Researcher: The binder covers a helical face and a neighbouring loop on a bacterial helix-hairpin-helix DNA-binding motif class 1 domain-containing protein.

The target is: MQWIKHLFAAALLSVSLLAGAAEPTDAKINLNTATAAELTQLNGIGKAKAEAIVLFRKQQGGFKSVDELTQIKGIGAAIVDKNRARLTLE

The starting nanobody, numbered sequentially along its chain, is: QLQLVESGGGLVQAGGSMRLSCAASRNVENDFVGWHRQAPGKQRELVAKIFQGFIRYADSVKGRFTISRDNTKNTVYLQMNSLKVEDTAVYYCAAFVYADSKDYWGQGTQVTVSS

Co-folded model of the target and the binder:
């Protein structure tokens, strides 16, 4: 019954691969898909700035870099740097 | 509800200048406001847009047109210099309002450039 042994080995490898696939324990905020509510979790980003981010994103066809946030009034390099580790574009 | 009223259109000779005004019913600094135009037989096209300090122009008008905003008058301007016959169109002011997820449009102002 050698094919059954291979099925169990494949099932264990599949389980090990799934169990070994580590997701980051801290969820990143996707700048291109996050809601205004989610964006308010960022340091220095309140409701008005979060809405400006969503508006800018919609009108520009998404962000191509996190540094484009500095185009928004009240979001300078310091705010971007504080949040950089929490942001993704994907 | 946002209202936009364009003014300043008319007849102008080629090579001349004209300034359009878009009077908004409130401050629009935090909205994307744009000038669009539609020439006879053509689709409406973006001419210029402004959001806070961010400005963008269509390639066909770069160096000739300038968009600006006076927040004390709730007014967005389009200064048009070195006008060409192909600039003849109805010019529309439009604003996208985030809270409403909606564009608001003025009724348009005719600009006619004669050769």
């Amino acid at each position: 019954m050698q094919w059954i042994k291979h099925l169990f080995a494949a099932a264990l490898l599949s389980v090990s691969l799934l169990a070994g696939a580590a997701e980051p324990t801290d969820a990143k905020i996707n700048l291109n898909t996050a809601t205004a509510a989610e964006l308010t979790q960022l340091n220095g980003i309140g409701k008005a700035k979060a809405e400006a981010i969503v508006l800018f994103r919609k009108q520009q066809g998404g962000f191509k870099s996190v540094d484009e946030l500095t185009q928004i009034k009240g979001i300078g390099a310091a705010i971007v740097d504080k949040n950089r580790a929490r942001l993704t574009l994907e | 509800q946002l209202q936009l009223v364009e003014s300043g259109g008319g007849l102008v000779q080629a090579g001349g200048s004209m300034r359009l005004s878009c009077a908004a019913s409130r401050n629009v600094e935090n909205d994307f406001v744009g000038w669009h135009r539609q020439a006879p037989g053509k689709q409406r096209e973006l001419v210029a847009k402004i959001f806070q300090g961010f400005i963008r122009y269509a390639d066909s008008v770069k160096g000739r047109f300038t968009i600006s905003r006076d927040n004390t008058k709730n007014t967005v301007y389009l200064q048009m210099n070195s006008l060409k016959v192909e600039d003849t169109a109805v010019y529309y002011c439009a604003a996208f309002v985030y809270a409403d997820s909606k564009d608001y449009w003025g009724q348009g102002t005719q600009v006619t450039v004669s050769s």

Modeller: All structures and binding effects here are computed, and none is measured.

Researcher: Take tyrosine in place of Phe51, a CDR2 residue lying against the target's Ala52, Leu55 and Phe56. Is predicted binding better, worse or tied?

Modeller: Far worse, with no reliable bound arrangement. This nonpolar patch probably has trouble accommodating the added hydroxyl.

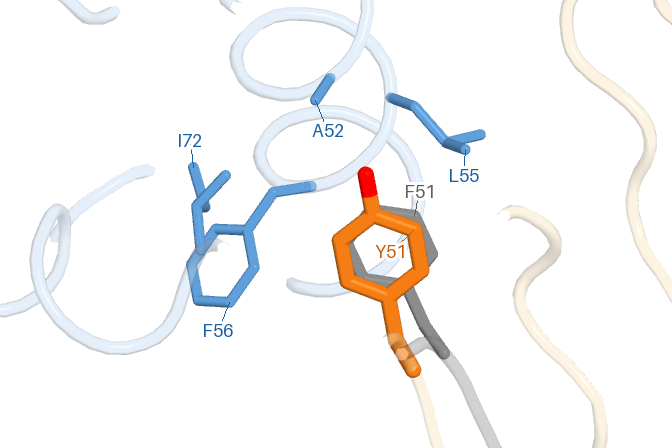
Tyrosine (orange) in place of Phe51 (gray), with target Ala52, Leu55, Phe56 and Ile72 in blue. Dashes in these pictures mark polar contacts in a single prediction; only those that persist from model to model count as bonds in the text.

Researcher: Now methionine in place of Glu29, isoleucine in place of Gln52 and threonine in place of Phe96. Glu29 forms a salt bridge with target Lys73, Gln52 touches that lysine and hydrogen-bonds to its backbone, and Phe96 meets target Leu55 and Lys58. Keep or toss?

Modeller: Toss; predicted binding worsens sharply, and no convincing complex emerges. Losing the polar partners of target Lys73 may matter, but the replacements cannot be judged separately.

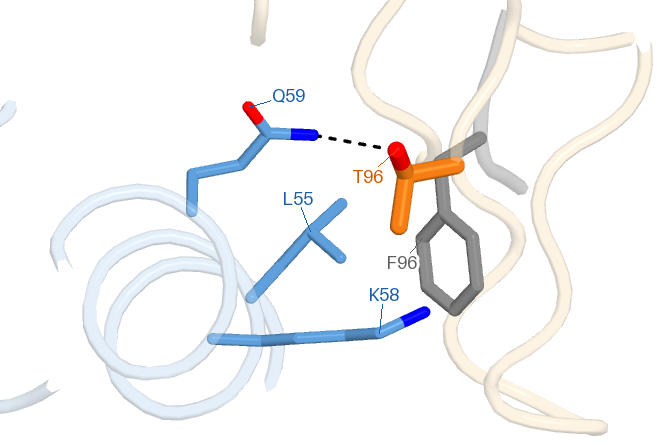
Threonine in place of Phe96, with target Leu55, Lys58 and Gln59.

Researcher: Phe32 in CDR1 rests on target Leu55, Phe56 and Gln59. What is expected of tyrosine in its place?

Modeller: Decline. It is steep, and the binder's placement becomes uncertain. Burying a hydroxyl without a hydrogen-bond partner could be the cost.

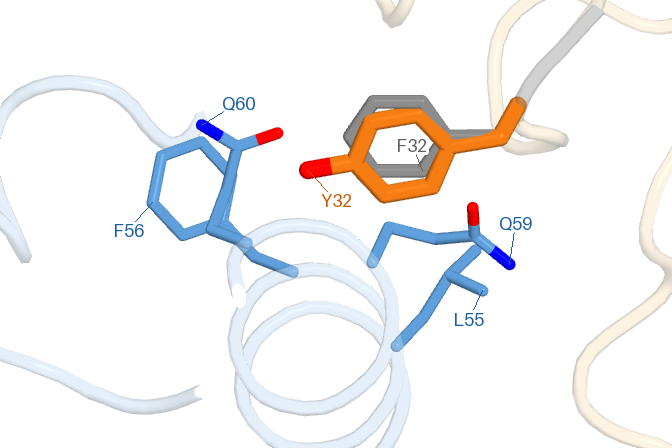
Tyrosine in place of Phe32, overlaid on the baseline pose, with target Leu55, Phe56, Gln59 and Gln60.

Researcher: How would you tag serine in place of Arg56, a CDR2 residue that only grazes target Gln60?

Modeller: Much worse in the prediction, with no settled pose. So faint a contact doesn't explain the loss.

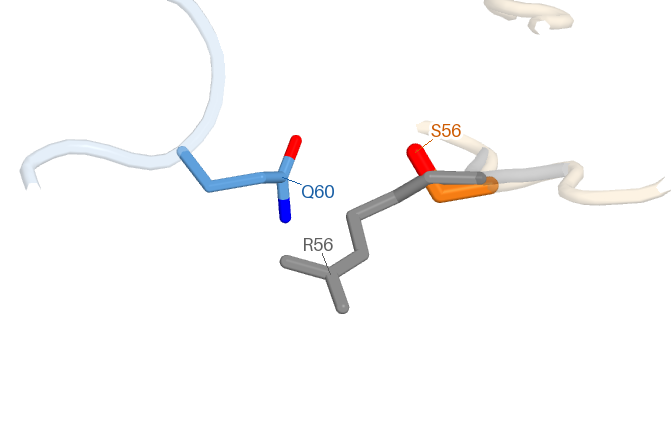
Serine in place of Arg56, overlaid on the baseline pose, with target Gln60.

Researcher: Tyr98 in CDR3 leans on target Glu51 and Val54. Arginine in its place: keep or toss?

Modeller: Toss; computed binding falls heavily, leaving no trustworthy complex. Although arginine could pair with the glutamate, it apparently cannot replace the ring's packing against the helix.

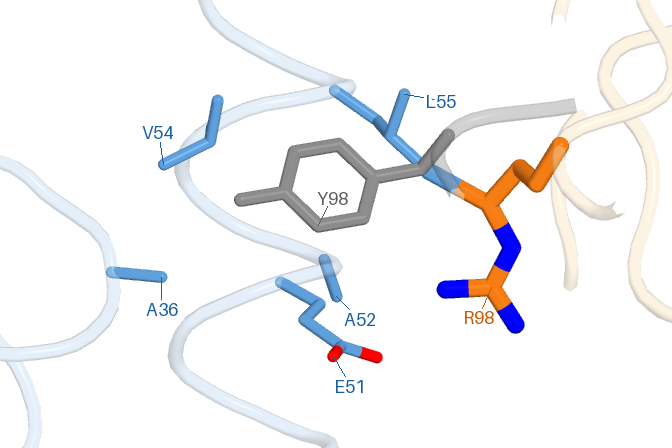
Arginine in place of Tyr98, with target Ala36, Glu51, Ala52, Val54 and Leu55.

Researcher: Give me a verdict on glutamate in place of Ser101, which sits in CDR3 without a lasting target contact.

Modeller: Improvement, as predicted, and this variant becomes the baseline. The glutamate has no steady contact either, so the cause is unclear, though longer-range attraction to target Lys58 is possible.

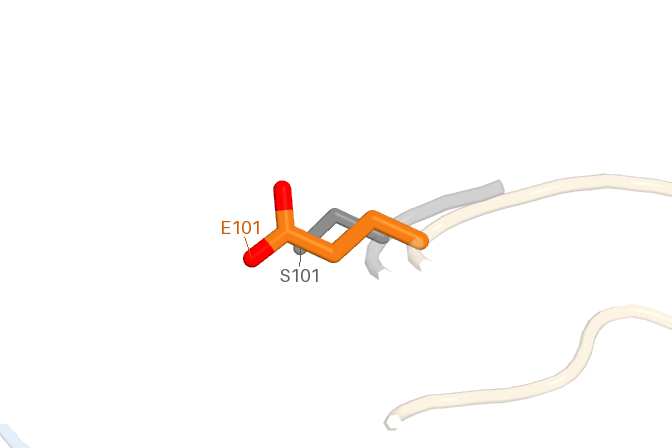
Glutamate in place of Ser101, with no target residue near enough to show.

Researcher: Next is asparagine in place of Phe96, the CDR3 ring against target Leu55 and Lys58. Better, worse or tie?

Modeller: Far better in modelled binding, so it joins Glu101 in the baseline. Asn96 lies against target Gln59 instead. A small amide may suit this polar neighbour, where the ring perhaps crowds the interface.

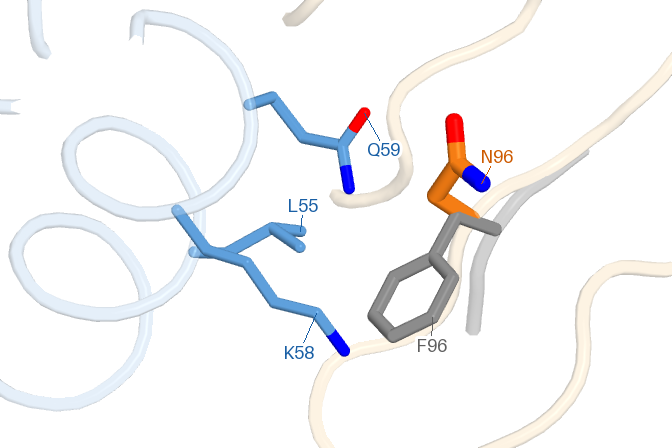
Asparagine in place of Phe96, with target Leu55, Lys58 and Gln59.

Researcher: Consider arginine in place of Gly53, glutamate in place of Asp100 and threonine in place of Asp103. Asp100 brushes target Lys58, and the others have no regular contact. Keep or toss?

Modeller: Keep all three; predicted binding improves. In CDR2, Arg53 hydrogen-bonds to the backbone of target Thr70 and Ile75, and nestles against target Gln71 with a backbone-to-backbone bond. Glu100 still only brushes the lysine, and Thr103 gains no partner.

Elsewhere, Glu101 gains a salt bridge to target Lys58, Phe32 reaches target Gln60, and Lys49 loses its bond to the backbone of target Gln59. Arginine suits exposed backbone carbonyls and plausibly contributes, but its effect isn't isolated.

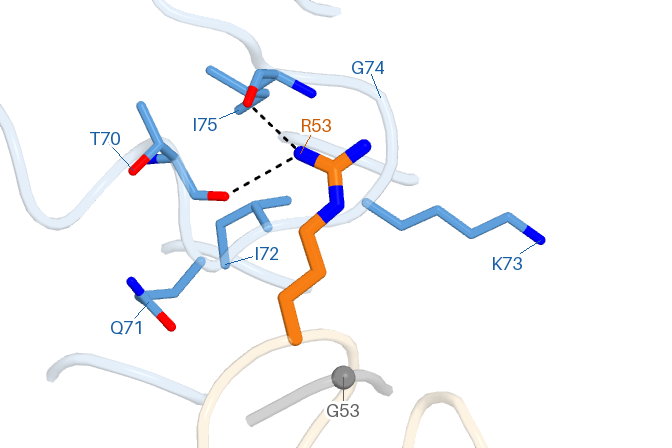
Arginine in place of Gly53, with target Thr70 through Ile75.

Researcher: What verdict fits glutamate in place of Gln52, the CDR2 residue that touches target Lys73 and bonds to its backbone?

Modeller: Decline. The predicted loss is large, with no dependable pose. Glutamine can donate a hydrogen bond to a backbone carbonyl and charged glutamate cannot, which may outweigh any attraction to the lysine.

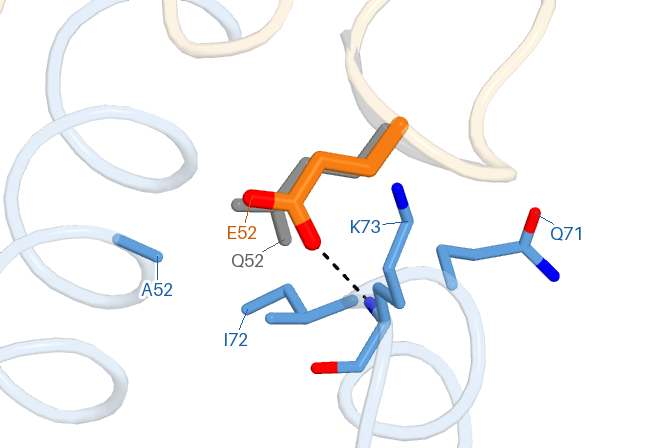
Glutamate in place of Gln52, with target Ala52, Gln71, Ile72 and Lys73.

Researcher: Which tag goes on serine in place of Val97, a CDR3 residue skimming target Leu55?

Modeller: Tie. Expected binding is about the same, and the baseline retains valine. Serine makes equally marginal contact, suggesting that this side chain contributes little.

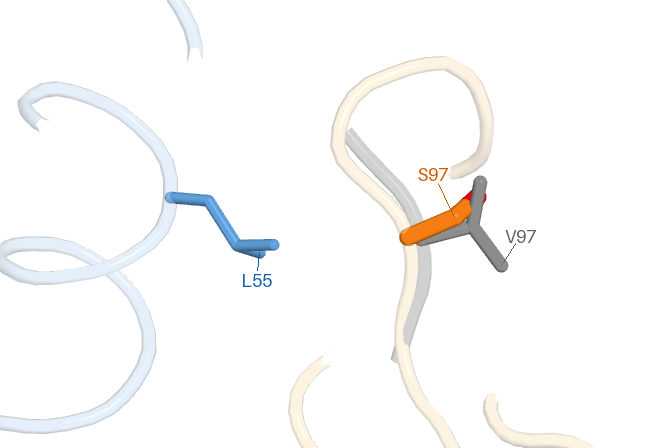
Serine in place of Val97, with target Leu55.

Researcher: Lys49 in CDR2 hydrogen-bonds to target Gln60. Keep or toss glycine in its place?

Modeller: Toss; modelled binding is much weaker, and the binder finds no clear position. Glycine removes the bonding side chain and may also loosen the base of the loop.

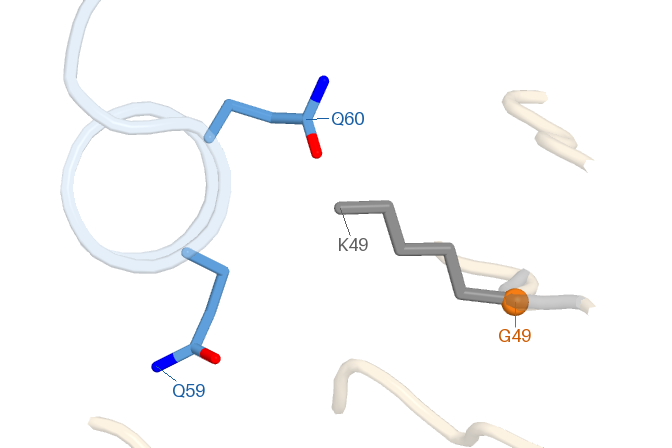
Glycine in place of Lys49, overlaid on the baseline pose, with target Gln59 and Gln60.

Researcher: Sum up aspartate in place of Tyr98, the ring on target Glu51 and Val54.

Modeller: Decline, and a severe one in the prediction, without a credible complex. Aspartate probably covers the valine poorly and repels the glutamate.

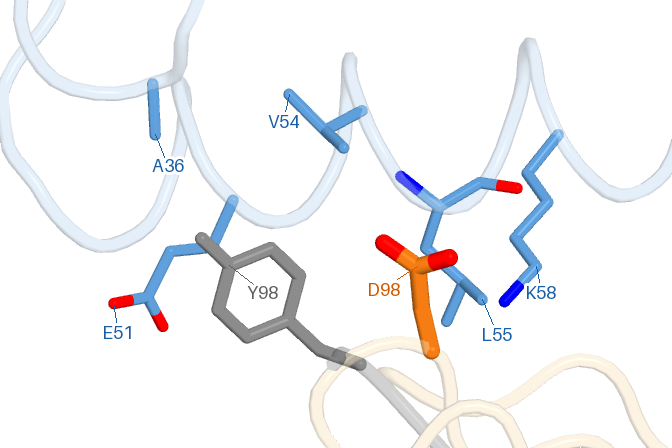
Aspartate in place of Tyr98, overlaid on the baseline pose, with target Ala36, Glu51, Val54, Leu55 and Lys58.

Researcher: Now threonine in place of Asp31, lysine in place of Arg53 and proline in place of Tyr98. Asp31 in CDR1 grazes target Leu55, Arg53 bonds to target Thr70, Gln71 and Ile75, and Tyr98 covers target Glu51 and Val54. Better, worse or tie?

Modeller: Far worse, by prediction. Thr31 has no persistent contact, Lys53 loses the bond to target Ile75 while retaining the others, and Pro98 trades target Val54 for Leu55. New contacts from Glu29, Lys49 and Gln52 to target Lys73, Gln59 and Ile72, respectively, don't compensate. Lysine's more limited hydrogen bonding or the missing aromatic ring could be responsible, but neither is isolated.

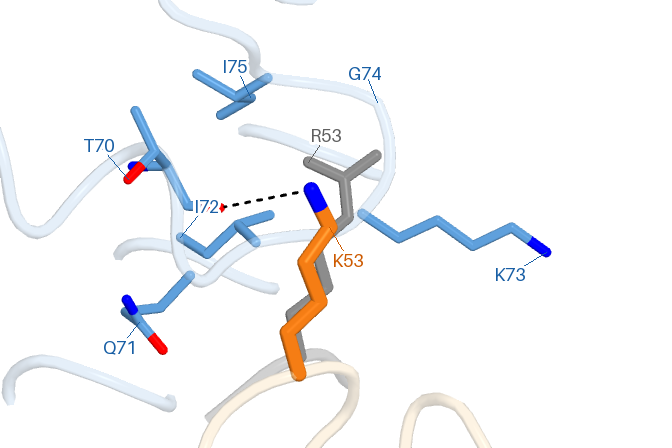
Lysine in place of Arg53, with target Thr70 through Ile75.

Researcher: Tryptophan in place of Phe51, which sits on target Ala52, Leu55 and Phe56: keep or toss?

Modeller: Toss; computed binding drops greatly. Tryptophan holds those contacts and adds target Ile72, but Tyr98 shifts from target Glu51 and Val54 to Leu55 and Lys58, and Phe32 loses target Gln60. The larger ring seems to disturb the rest of the interface.

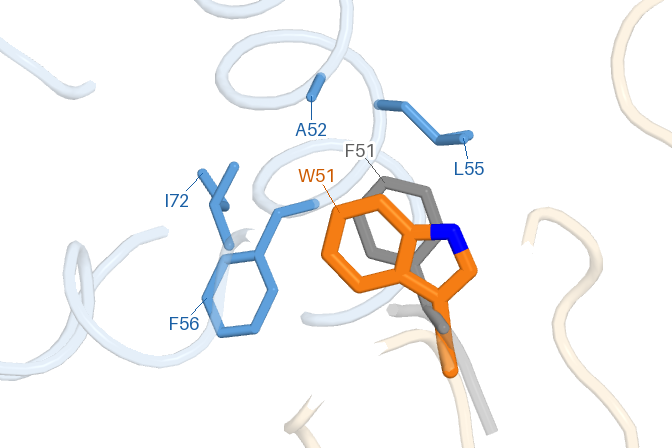
Tryptophan in place of Phe51, with target Ala52, Leu55, Phe56 and Ile72.

Researcher: Take tyrosine in place of Phe54, phenylalanine in place of Asn96 and leucine in place of Tyr98. Phe54 in CDR2 meets target Phe56, Gln60 and Gln71, Asn96 meets target Gln59, and Tyr98 meets target Glu51 and Val54. One word?

Modeller: Decline. The predicted drop is large, although Tyr54 adds a hydrogen bond to target Gln60. Phe96 spans target Leu55, Lys58 and Gln59, Leu98 moves to target Leu55, and Glu101 loses its salt bridge. Undoing the favourable asparagine replacement likely hurts, but the others may too.

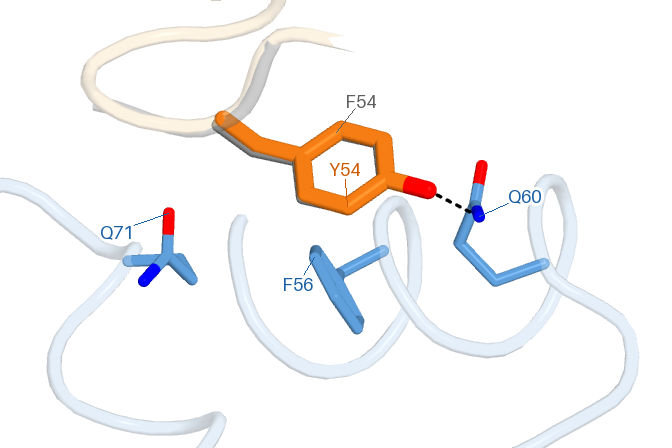
Tyrosine in place of Phe54, with target Phe56, Gln60 and Gln71.

Researcher: Tag leucine in place of Phe54 alone, at that patch of target Phe56, Gln60 and Gln71.

Modeller: Much worse for expected binding. Leucine touches the same residues, but Phe32 loses target Phe56. A flat ring may be needed to hold this aromatic cluster together.

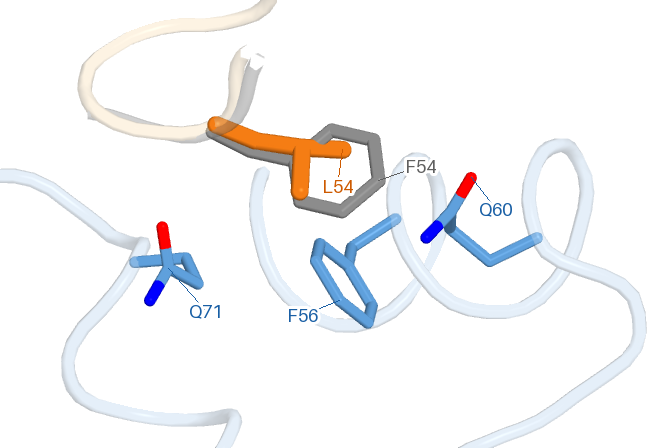
Leucine in place of Phe54, with target Phe56, Gln60 and Gln71.

Researcher: And valine in place of Phe32, which now spans target Leu55, Phe56, Gln59 and Gln60? Keep or toss?

Modeller: Toss; predicted binding deteriorates badly, with no well-defined pose. Valine is hydrophobic but probably too short to cover that stretch of helix.

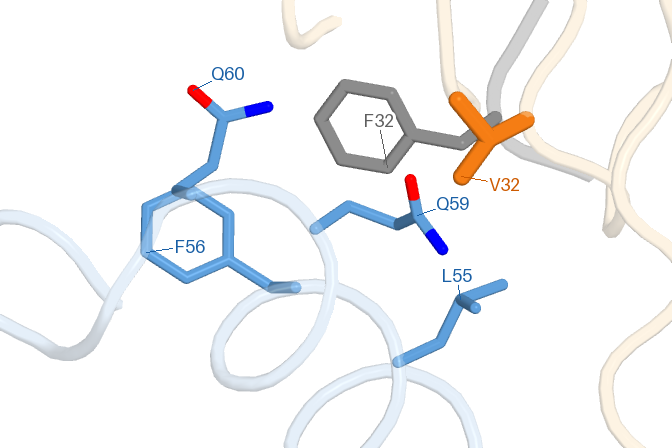
Valine in place of Phe32, with target Leu55, Phe56, Gln59 and Gln60.

Researcher: Which design comes out best overall?

Modeller: The baseline carrying Arg53, Asn96, Glu100, Glu101 and Thr103. It has a confidently modelled interface and is predicted to bind far better than the start.

Its sequence is: QLQLVESGGGLVQAGGSMRLSCAASRNVENDFVGWHRQAPGKQRELVAKIFQRFIRYADSVKGRFTISRDNTKNTVYLQMNSLKVEDTAVYYCAANVYAEEKTYWGQGTQVTVSS

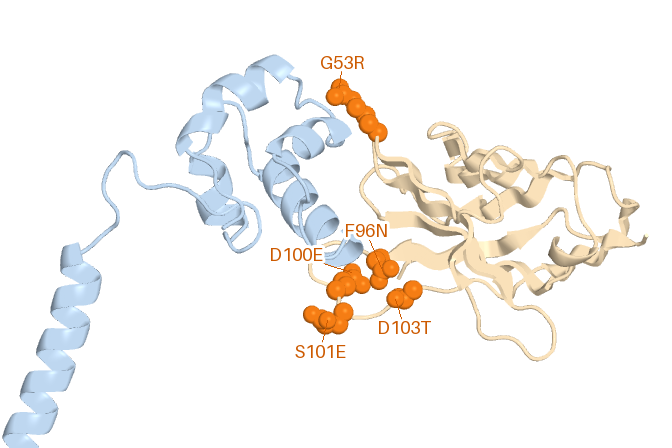
The final complex, with the target pale blue, the binder pale orange and side chains that differ from the start as orange spheres.

Researcher: So what does this target want from a binder?

Modeller: The predictions favour phenylalanines at binder positions 32, 51 and 54, gathered around target Leu55 and Phe56, with Tyr98 covering target Glu51 and Val54. Around that core they favour polar partners: Glu29 and Gln52 for target Lys73, Lys49 for target Gln60, a compact Asn96 for target Gln59, and Glu101 for target Lys58. Arg53 appears to suit the target's exposed backbone, though its evidence comes only from combined replacements.

They argue against adding hydroxyls at binder positions 32 and 51, enlarging 51, shrinking 32 or 54, placing a charge at 98 or an acid at 52, and restoring the ring at 96. They also favour leaving the binder's Lys49 and Arg56 intact, even though Arg56 scarcely reaches the target.